Mutating a helical minibinder against shikimate kinase

The starting design is a minibinder of 73 residues, modelled with all three of its helices against shikimate kinase from Peptoniphilaceae. Every structure and outcome described here is computed, and none has been tested in the lab.

Target sequence: MKNIVIIGMPGVGKTSVADAIGAITGQTVIDIDREIEKQHGPIPDIFREKGEPHFRAIEKQTVAQAAKTENTVIATGGGSVLDEDNIRALRASGTLYWIRRPLEELAQNGRPLSAGGMNALKTLWDERKELYAEAADSEIKNETIKGTAEEIIKKHGQR

Starting binder sequence: NEEFERNLELGDVHLVWDLVMQLRKRGTSSEEGREEKRDLVAAAERMVAVARRKGDRSAQGMAELTLEVARAL

Computed backbone of the complex, before any changes:
Amino acid sequence: MKNIVIIGMPGVGKTSVADAIGAITGQTVIDIDREIEKQHGPIPDIFREKGEPHFRAIEKQTVAQAAKTENTVIATGGGSVLDEDNIRALRASGTLYWIRRPLEELAQNGRPLSAGGMNALKTLWDERKELYAEAADSEIKNETIKGTAEEIIKKHGQR
Amino acid sequence: NEEFERNLELGDVHLVWDLVMQLRKRGTSSEEGREEKRDLVAAAERMVAVARRKGDRSAQGMAELTLEVARAL
């Protein structure tokens, strides 16, 4: 059975949705950031000691390994879409589900941003939105974790 | 508030990191850039405080690094 791959902006709830799917279906869940930390230590240490480009190289290796699994729920980091090799690997064995939240909710959920932060968020979205749209097989608004998980399970079972 | 603190995850910190890196590329010489910097610094400060209270070391480390870089812009 093809993997369920969850993509989207940082902070949209990808990990929570993946964990919810795994709880409902009993499928294995691979969260790429968790896997990186398991294999390579804390992500902030990687950034501080080796830099973000090195983190992206580790991420790419970790994505490639996760893409070799079957019948797995894979939660990706928000920046994974920036490298076409990640998308190609994930697509070869999985169906890509883009979960979204309104930018206004991202700006306030868990880390409130004001007008300047909202402008930065809009700019980031403008840089990434087409990459998510091109990569995704389906787009789903993440209104509730449970509802989003159930919608993905239903769509994935129809394939 | 308590909802903000309860909901903080590593992905939330990565969002602010990405915003800081993007602002670094654009620069902070304009009034808009300075306002963005102030907001991102404040967000990172909040995330450090929350991550410390929750004992989330990975989120704390990432938030601290984000704050350091944001202040230097």

On the binder's first helix, Leu15 and Leu19 cover a nonpolar patch formed by the target's Pro10, Ala120, Leu121 and Leu124, while Trp17 meets target Phe47 and Glu52. The second helix runs past the target's stretch from Arg111 to Ala120. The third sets Met62 and Leu65 against the target helix that carries Pro44, Phe47 and Arg48. Each variant is made from the best design so far, the baseline, and compared with it.

The first variant changes binder Gly11 to Ser and Arg46 to Glu. Gly11, in the first helix, only grazes the target's Pro10 and Gly11, and Arg46, in the second, has no consistent partner. Predicted affinity is higher, and both mutations enter the baseline. Ser11 makes the same faint contacts, while Glu46 rests against target Arg111. Binder Leu10 and His14 also reach target Ile43 and Phe55, respectively. Removing a positive charge near an arginine could help, as could replacing a flexible glycine in a helix, but this comparison cannot separate the two.

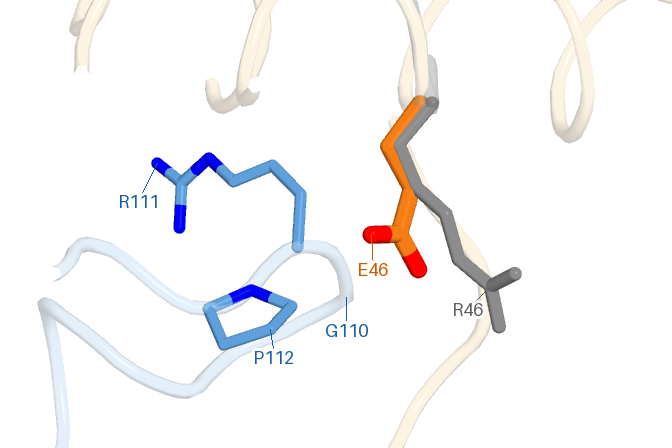
Binder Arg46 to Glu beside target Gly110, Arg111 and Pro112, with the old side chain in gray, the new one in orange and the target's residues in blue. In every panel, a dashed line is a polar contact in that particular model; only those that persist from model to model count as bonds in the text.

Next comes Leu40 to Met in the binder's second helix, where the leucine just brushes target Gly117. Predicted binding is essentially unchanged, and the baseline stays. Methionine skims target Leu113 as well as Gly117, while hydrogen bonds appear and some packing disappears elsewhere. Neither side chain seems to engage the target enough to matter.

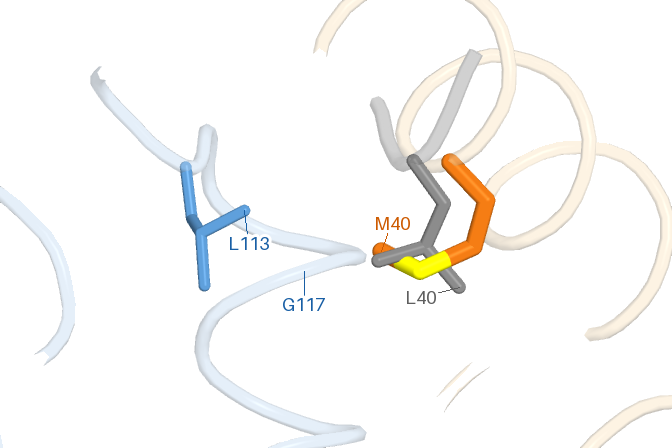
Binder Leu40 to Met, with target Leu113 and Gly117.

Another variant pairs Met21 to Gln, in the binder's first helix, with Glu46 to Arg. Met21 lies at the fringe of target Glu52, and Glu46 leans on target Arg111. Predicted affinity is about the same, so neither mutation is kept. Gln21 remains peripheral, and the restored arginine lies against target Pro112 and hydrogen bonds to its backbone. This suggests that the earlier gain does not depend on a negative charge at position 46.

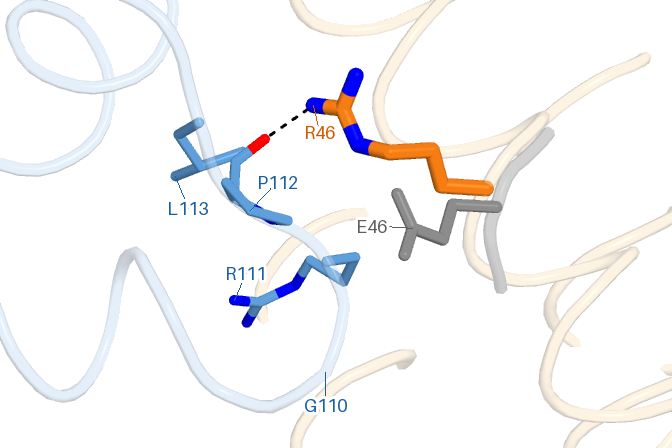
Binder Glu46 to Arg, with the target loop from Gly110 to Leu113.

Binder Glu46 to Ser alters the same neighbor of target Arg111, this time alone. The mutation is computed to be neutral, and Glu46 stays. Serine makes only glancing contact with target Gly110, Arg111 and Pro112, so the glutamate's packing appears dispensable. That points toward binder Ser11 as the source of the earlier gain, although it has not been introduced on its own and its contacts offer no explanation.

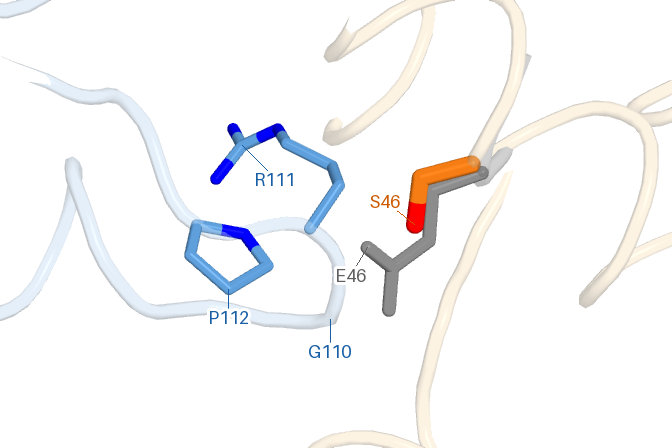
Binder Glu46 to Ser, with target Gly110, Arg111 and Pro112.

The binder next takes Ser11 to Val together with Ser58 to Leu. Ser11 sits lightly beside target Pro10 and Gly11, and Ser58, in the third helix, hydrogen bonds to target Glu37. This variant is predicted to bind far worse and is dropped. It cannot be placed reliably on the target, so there are no new contacts to read. Leucine cannot make the serine's side-chain hydrogen bond, and branched valine may crowd the target loop, but either mutation could be responsible.

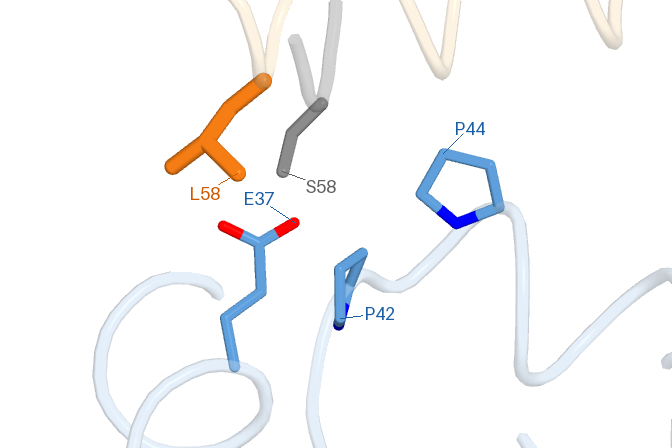
Binder Ser58 to Leu, with target Glu37, Pro42 and Pro44.

Leu15 to Phe and Asp39 to Leu change the binder's first and second helices at once. In the baseline, Leu15 nestles among target Pro10, Leu106 and Leu121. Asp39 lies against target Ser114 and Gly116 and hydrogen bonds to the backbone of Gly116 and Gly117. Predicted affinity is much lower, and the pair is discarded. The binder adopts a different pose, with Phe15 among target Pro10, Gly78, Leu121, Trp125, Arg128 and Tyr132, and Leu39 beside target Ala120, Thr123 and Leu124. The bulkier ring, the lost hydrogen bonds or both may disfavor the original fit.

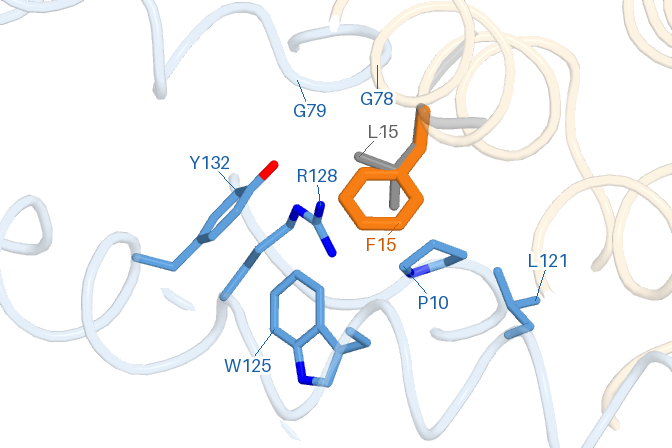
Binder Leu15 to Phe, with the old binder laid onto the new pose, among target residues including Pro10, Leu121, Trp125 and Tyr132.

Glu35 to Ser shortens a side chain in the binder's second helix that rests on target Gly116. Predicted binding holds roughly steady, and the baseline is retained. Serine hardly reaches that glycine, while binder Asp39 gains a hydrogen bond to target Ser114. The glutamate's contact is probably minor, or else the new bond offsets its loss.

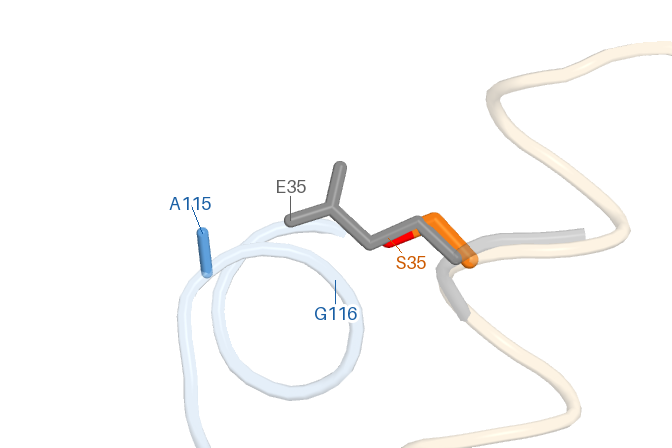
Binder Glu35 to Ser, with target Ala115 and Gly116.

In the binder's third helix, Glu64 to Asp trims a residue in marginal contact with target Arg48. There is no real change in predicted affinity, and the mutation is left out. Aspartate keeps both the charge and the marginal contact. Binder Leu10 and His14 lose their contacts with target Ile43 and Phe55, apparently at little cost.

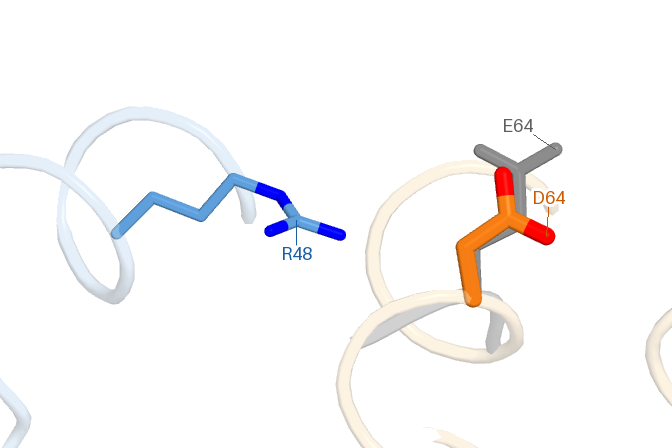
Binder Glu64 to Asp, with target Arg48.

The following variant combines binder Val16 to Ser and Glu36 to Tyr. Val16, in the first helix, presses against target Arg111, and Glu36, in the second, against target Gly116 and Ala120. Together they are predicted to impair binding and are not adopted. Ser16 has no lasting contact, while Tyr36 keeps the glutamate's partners and adds target Gly117. Among other shifts, binder Leu15 parts from target Leu121. Weaker nonpolar packing along the first helix is a plausible cause, though the large tyrosine could also disturb the fit.

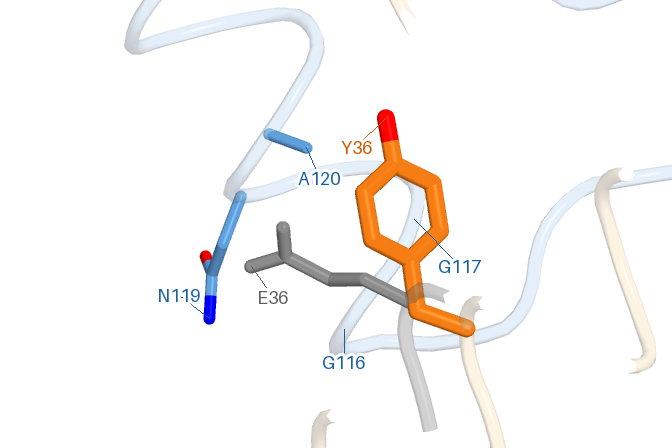
Binder Glu36 to Tyr, with target Gly116, Gly117, Asn119 and Ala120.

Asp39 to Ser replaces the binder residue that hydrogen bonds to the backbone of target Gly116 and Gly117. The design is predicted to bind about as well as the baseline, which keeps Asp39. Serine hydrogen bonds to the backbone of target Ser114 and Gly117 and to the Ser114 side chain, and still touches Gly116. A small polar group seems sufficient here, even without a charge.

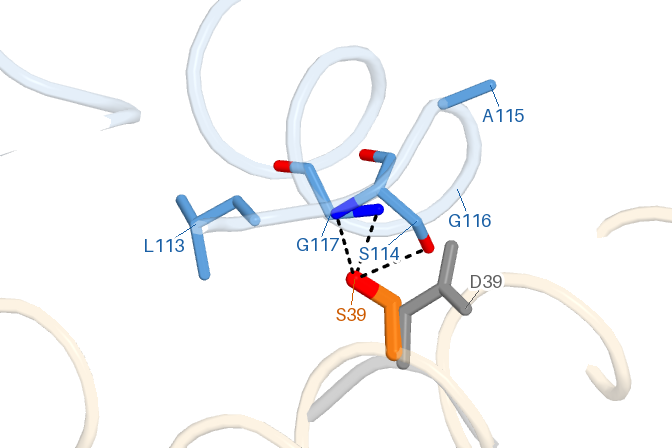
Binder Asp39 to Ser, with the target stretch from Leu113 to Gly117.

Glu3 to Pro, in the binder's opening loop, comes with Met62 to Val in its third helix. Glu3 scarcely meets target Ile145, whereas Met62 spans target Pro44 and Phe47. Predicted binding is reduced, and the baseline stands. Pro3 has no steady partner, and Val62 reaches only Pro44. Binder Trp17 also loses its hydrogen bond to target Glu52, although new contacts form around target Pro10 and Thr123. Valine may be too short to cover the phenylalanine, but an effect of the proline cannot be excluded.

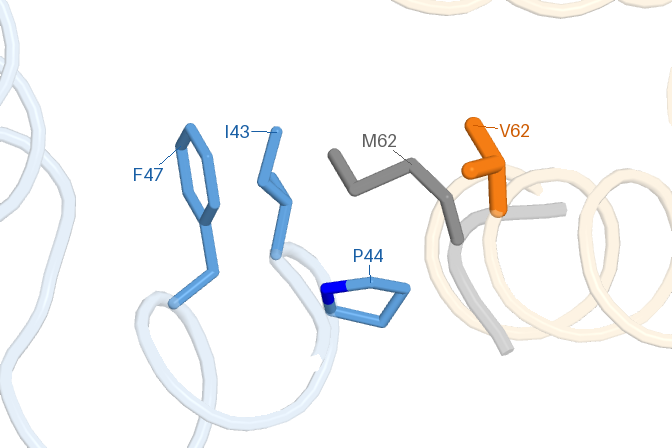
Binder Met62 to Val, with target Ile43, Pro44 and Phe47.

His14 to Met changes a residue in the binder's first helix that lies against target Phe55. The mutation is computed to be favorable and joins Ser11 and Glu46 in the baseline. Methionine settles on target Phe47, which binder Trp17, Met62 and Leu65 already contact. A flexible nonpolar side chain probably completes this cluster better than the more polar histidine. The gain comes even though binder Leu10 and Glu46 let go of target Ile43 and Arg111.

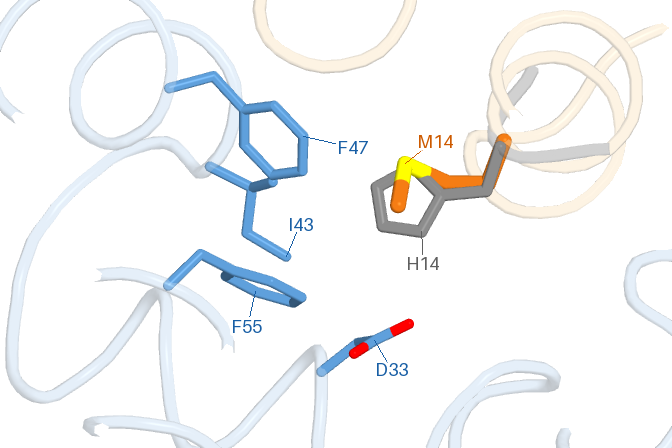
Binder His14 to Met, with target Asp33, Ile43, Phe47 and Phe55.

On this baseline, Asp18 to Ala and Gln22 to Ser shrink two side chains of the binder's first helix. Asp18 touches target Leu124 and forms a salt bridge with target Arg128, but also sits near the like-charged Glu52. Gln22 lies along target Thr123, Leu124 and Glu127. Predicted affinity stays about level, and neither mutation is carried forward. Ala18 still touches Leu124, and Ser22 hydrogen bonds to Glu127. Relief of the repulsion and the new bond may balance the lost salt bridge and packing.

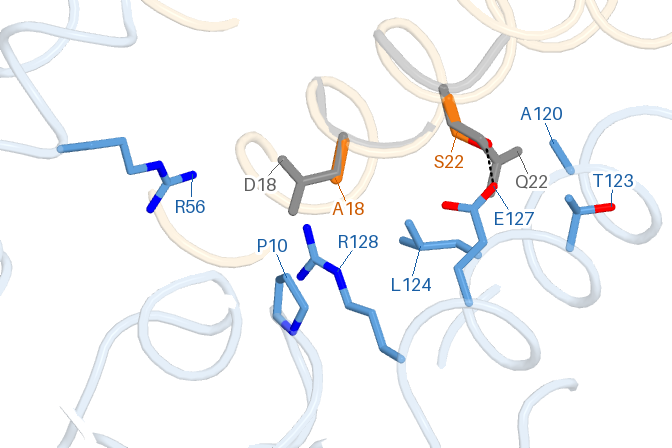
Binder Gln22 to Ser and Asp18 to Ala, with target residues including Thr123, Leu124, Glu127 and Arg128.

Binder Asp39 to Phe puts an aromatic ring where the aspartate bonds to the backbone of target Gly116 and Gly117. The variant is predicted to bind worse and is set aside. The ring leans on Gly117 without any hydrogen bond, and binder Leu19, Glu35 and Met47 lose contact with target Leu121, Gly116 and Arg111, respectively. Since serine is tolerated here and the leucine-containing variant is not, the exposed backbone at the start of this target helix likely prefers a small hydrogen-bonding partner.

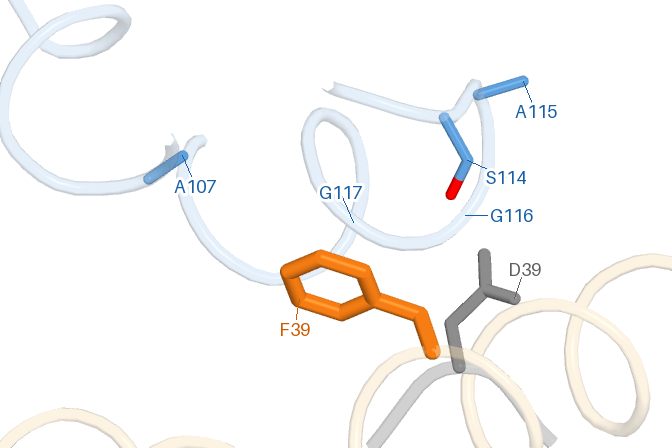
Binder Asp39 to Phe, with target Ala107 and Ser114 through Gly117.

Leu15 to His alters the binder residue seated among target Pro10, Leu106 and Leu121. Predicted binding is sharply reduced, so leucine stays. The pose shifts, leaving histidine against target Pro10 and Leu113, while binder Val16 and Leu19 come away from target Arg111 and Leu121. A polar ring probably suits this nonpolar patch poorly. The variant containing Phe15 also moves, which suggests that leucine's shape matters as well.

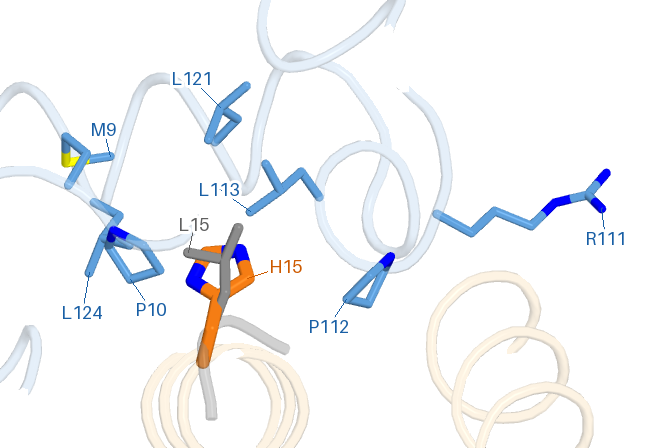
Binder Leu15 to His, with target residues including Pro10, Leu113 and Leu121.

Gln22 to Ile is paired with Leu65 to Glu. Binder Gln22 contacts target Thr123, Leu124 and Glu127, and binder Leu65 covers target Phe47 and Arg48. The combination is computed to be unfavorable and is not kept. Ile22 retains Thr123 and Leu124, while Glu65 touches only Arg48, and several contacts from the binder's second helix disappear. Taking a leucine out of the cluster around Phe47 is a likely cost, though the two mutations are not separated.

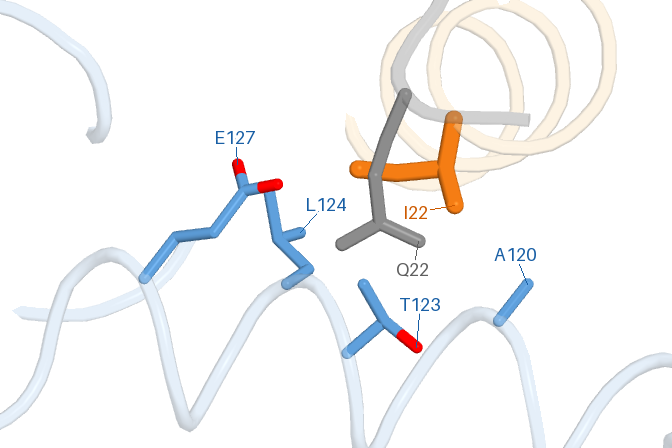
Binder Gln22 to Ile, with target Ala120, Thr123, Leu124 and Glu127.

The best design overall carries Gly11 to Ser, His14 to Met and Arg46 to Glu. It is predicted to bind far better than the starting design, and its interface is modelled with confidence.

Final binder sequence: NEEFERNLELSDVMLVWDLVMQLRKRGTSSEEGREEKRDLVAAAEEMVAVARRKGDRSAQGMAELTLEVARAL

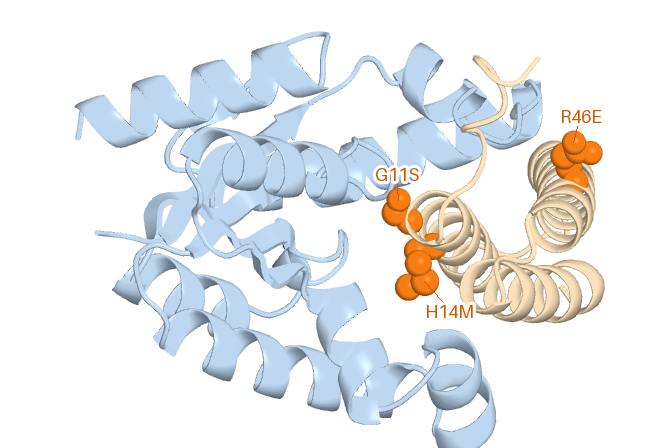
The whole final complex, with the target in pale blue, the binder in pale orange and the side chains that differ from the start as orange spheres.

The predictions favor a binder that covers two nonpolar patches on this target. Around target Pro10, Leu121 and Leu124, they favor leucine at binder position 15, with Leu19 alongside. Around target Phe47, they favor methionine at binder position 14, together with Trp17, Met62 and Leu65. Keeping Met62 and Leu65 looks worthwhile, as does keeping binder Val16 against target Arg111 and Ser58 against target Glu37, although that evidence comes from paired mutations, as does the case for Ser11. Binder position 39 calls for a small hydrogen-bonding residue, aspartate or serine, facing the target backbone near Gly117.

Binder positions 18, 21, 22, 35, 40, 46 and 64 each accept at least one substitution with little predicted effect. The changes to avoid are rings at position 15, large nonpolar side chains at position 39, and probably any shorter or charged replacement that pulls position 62 or 65 away from the target's Phe47.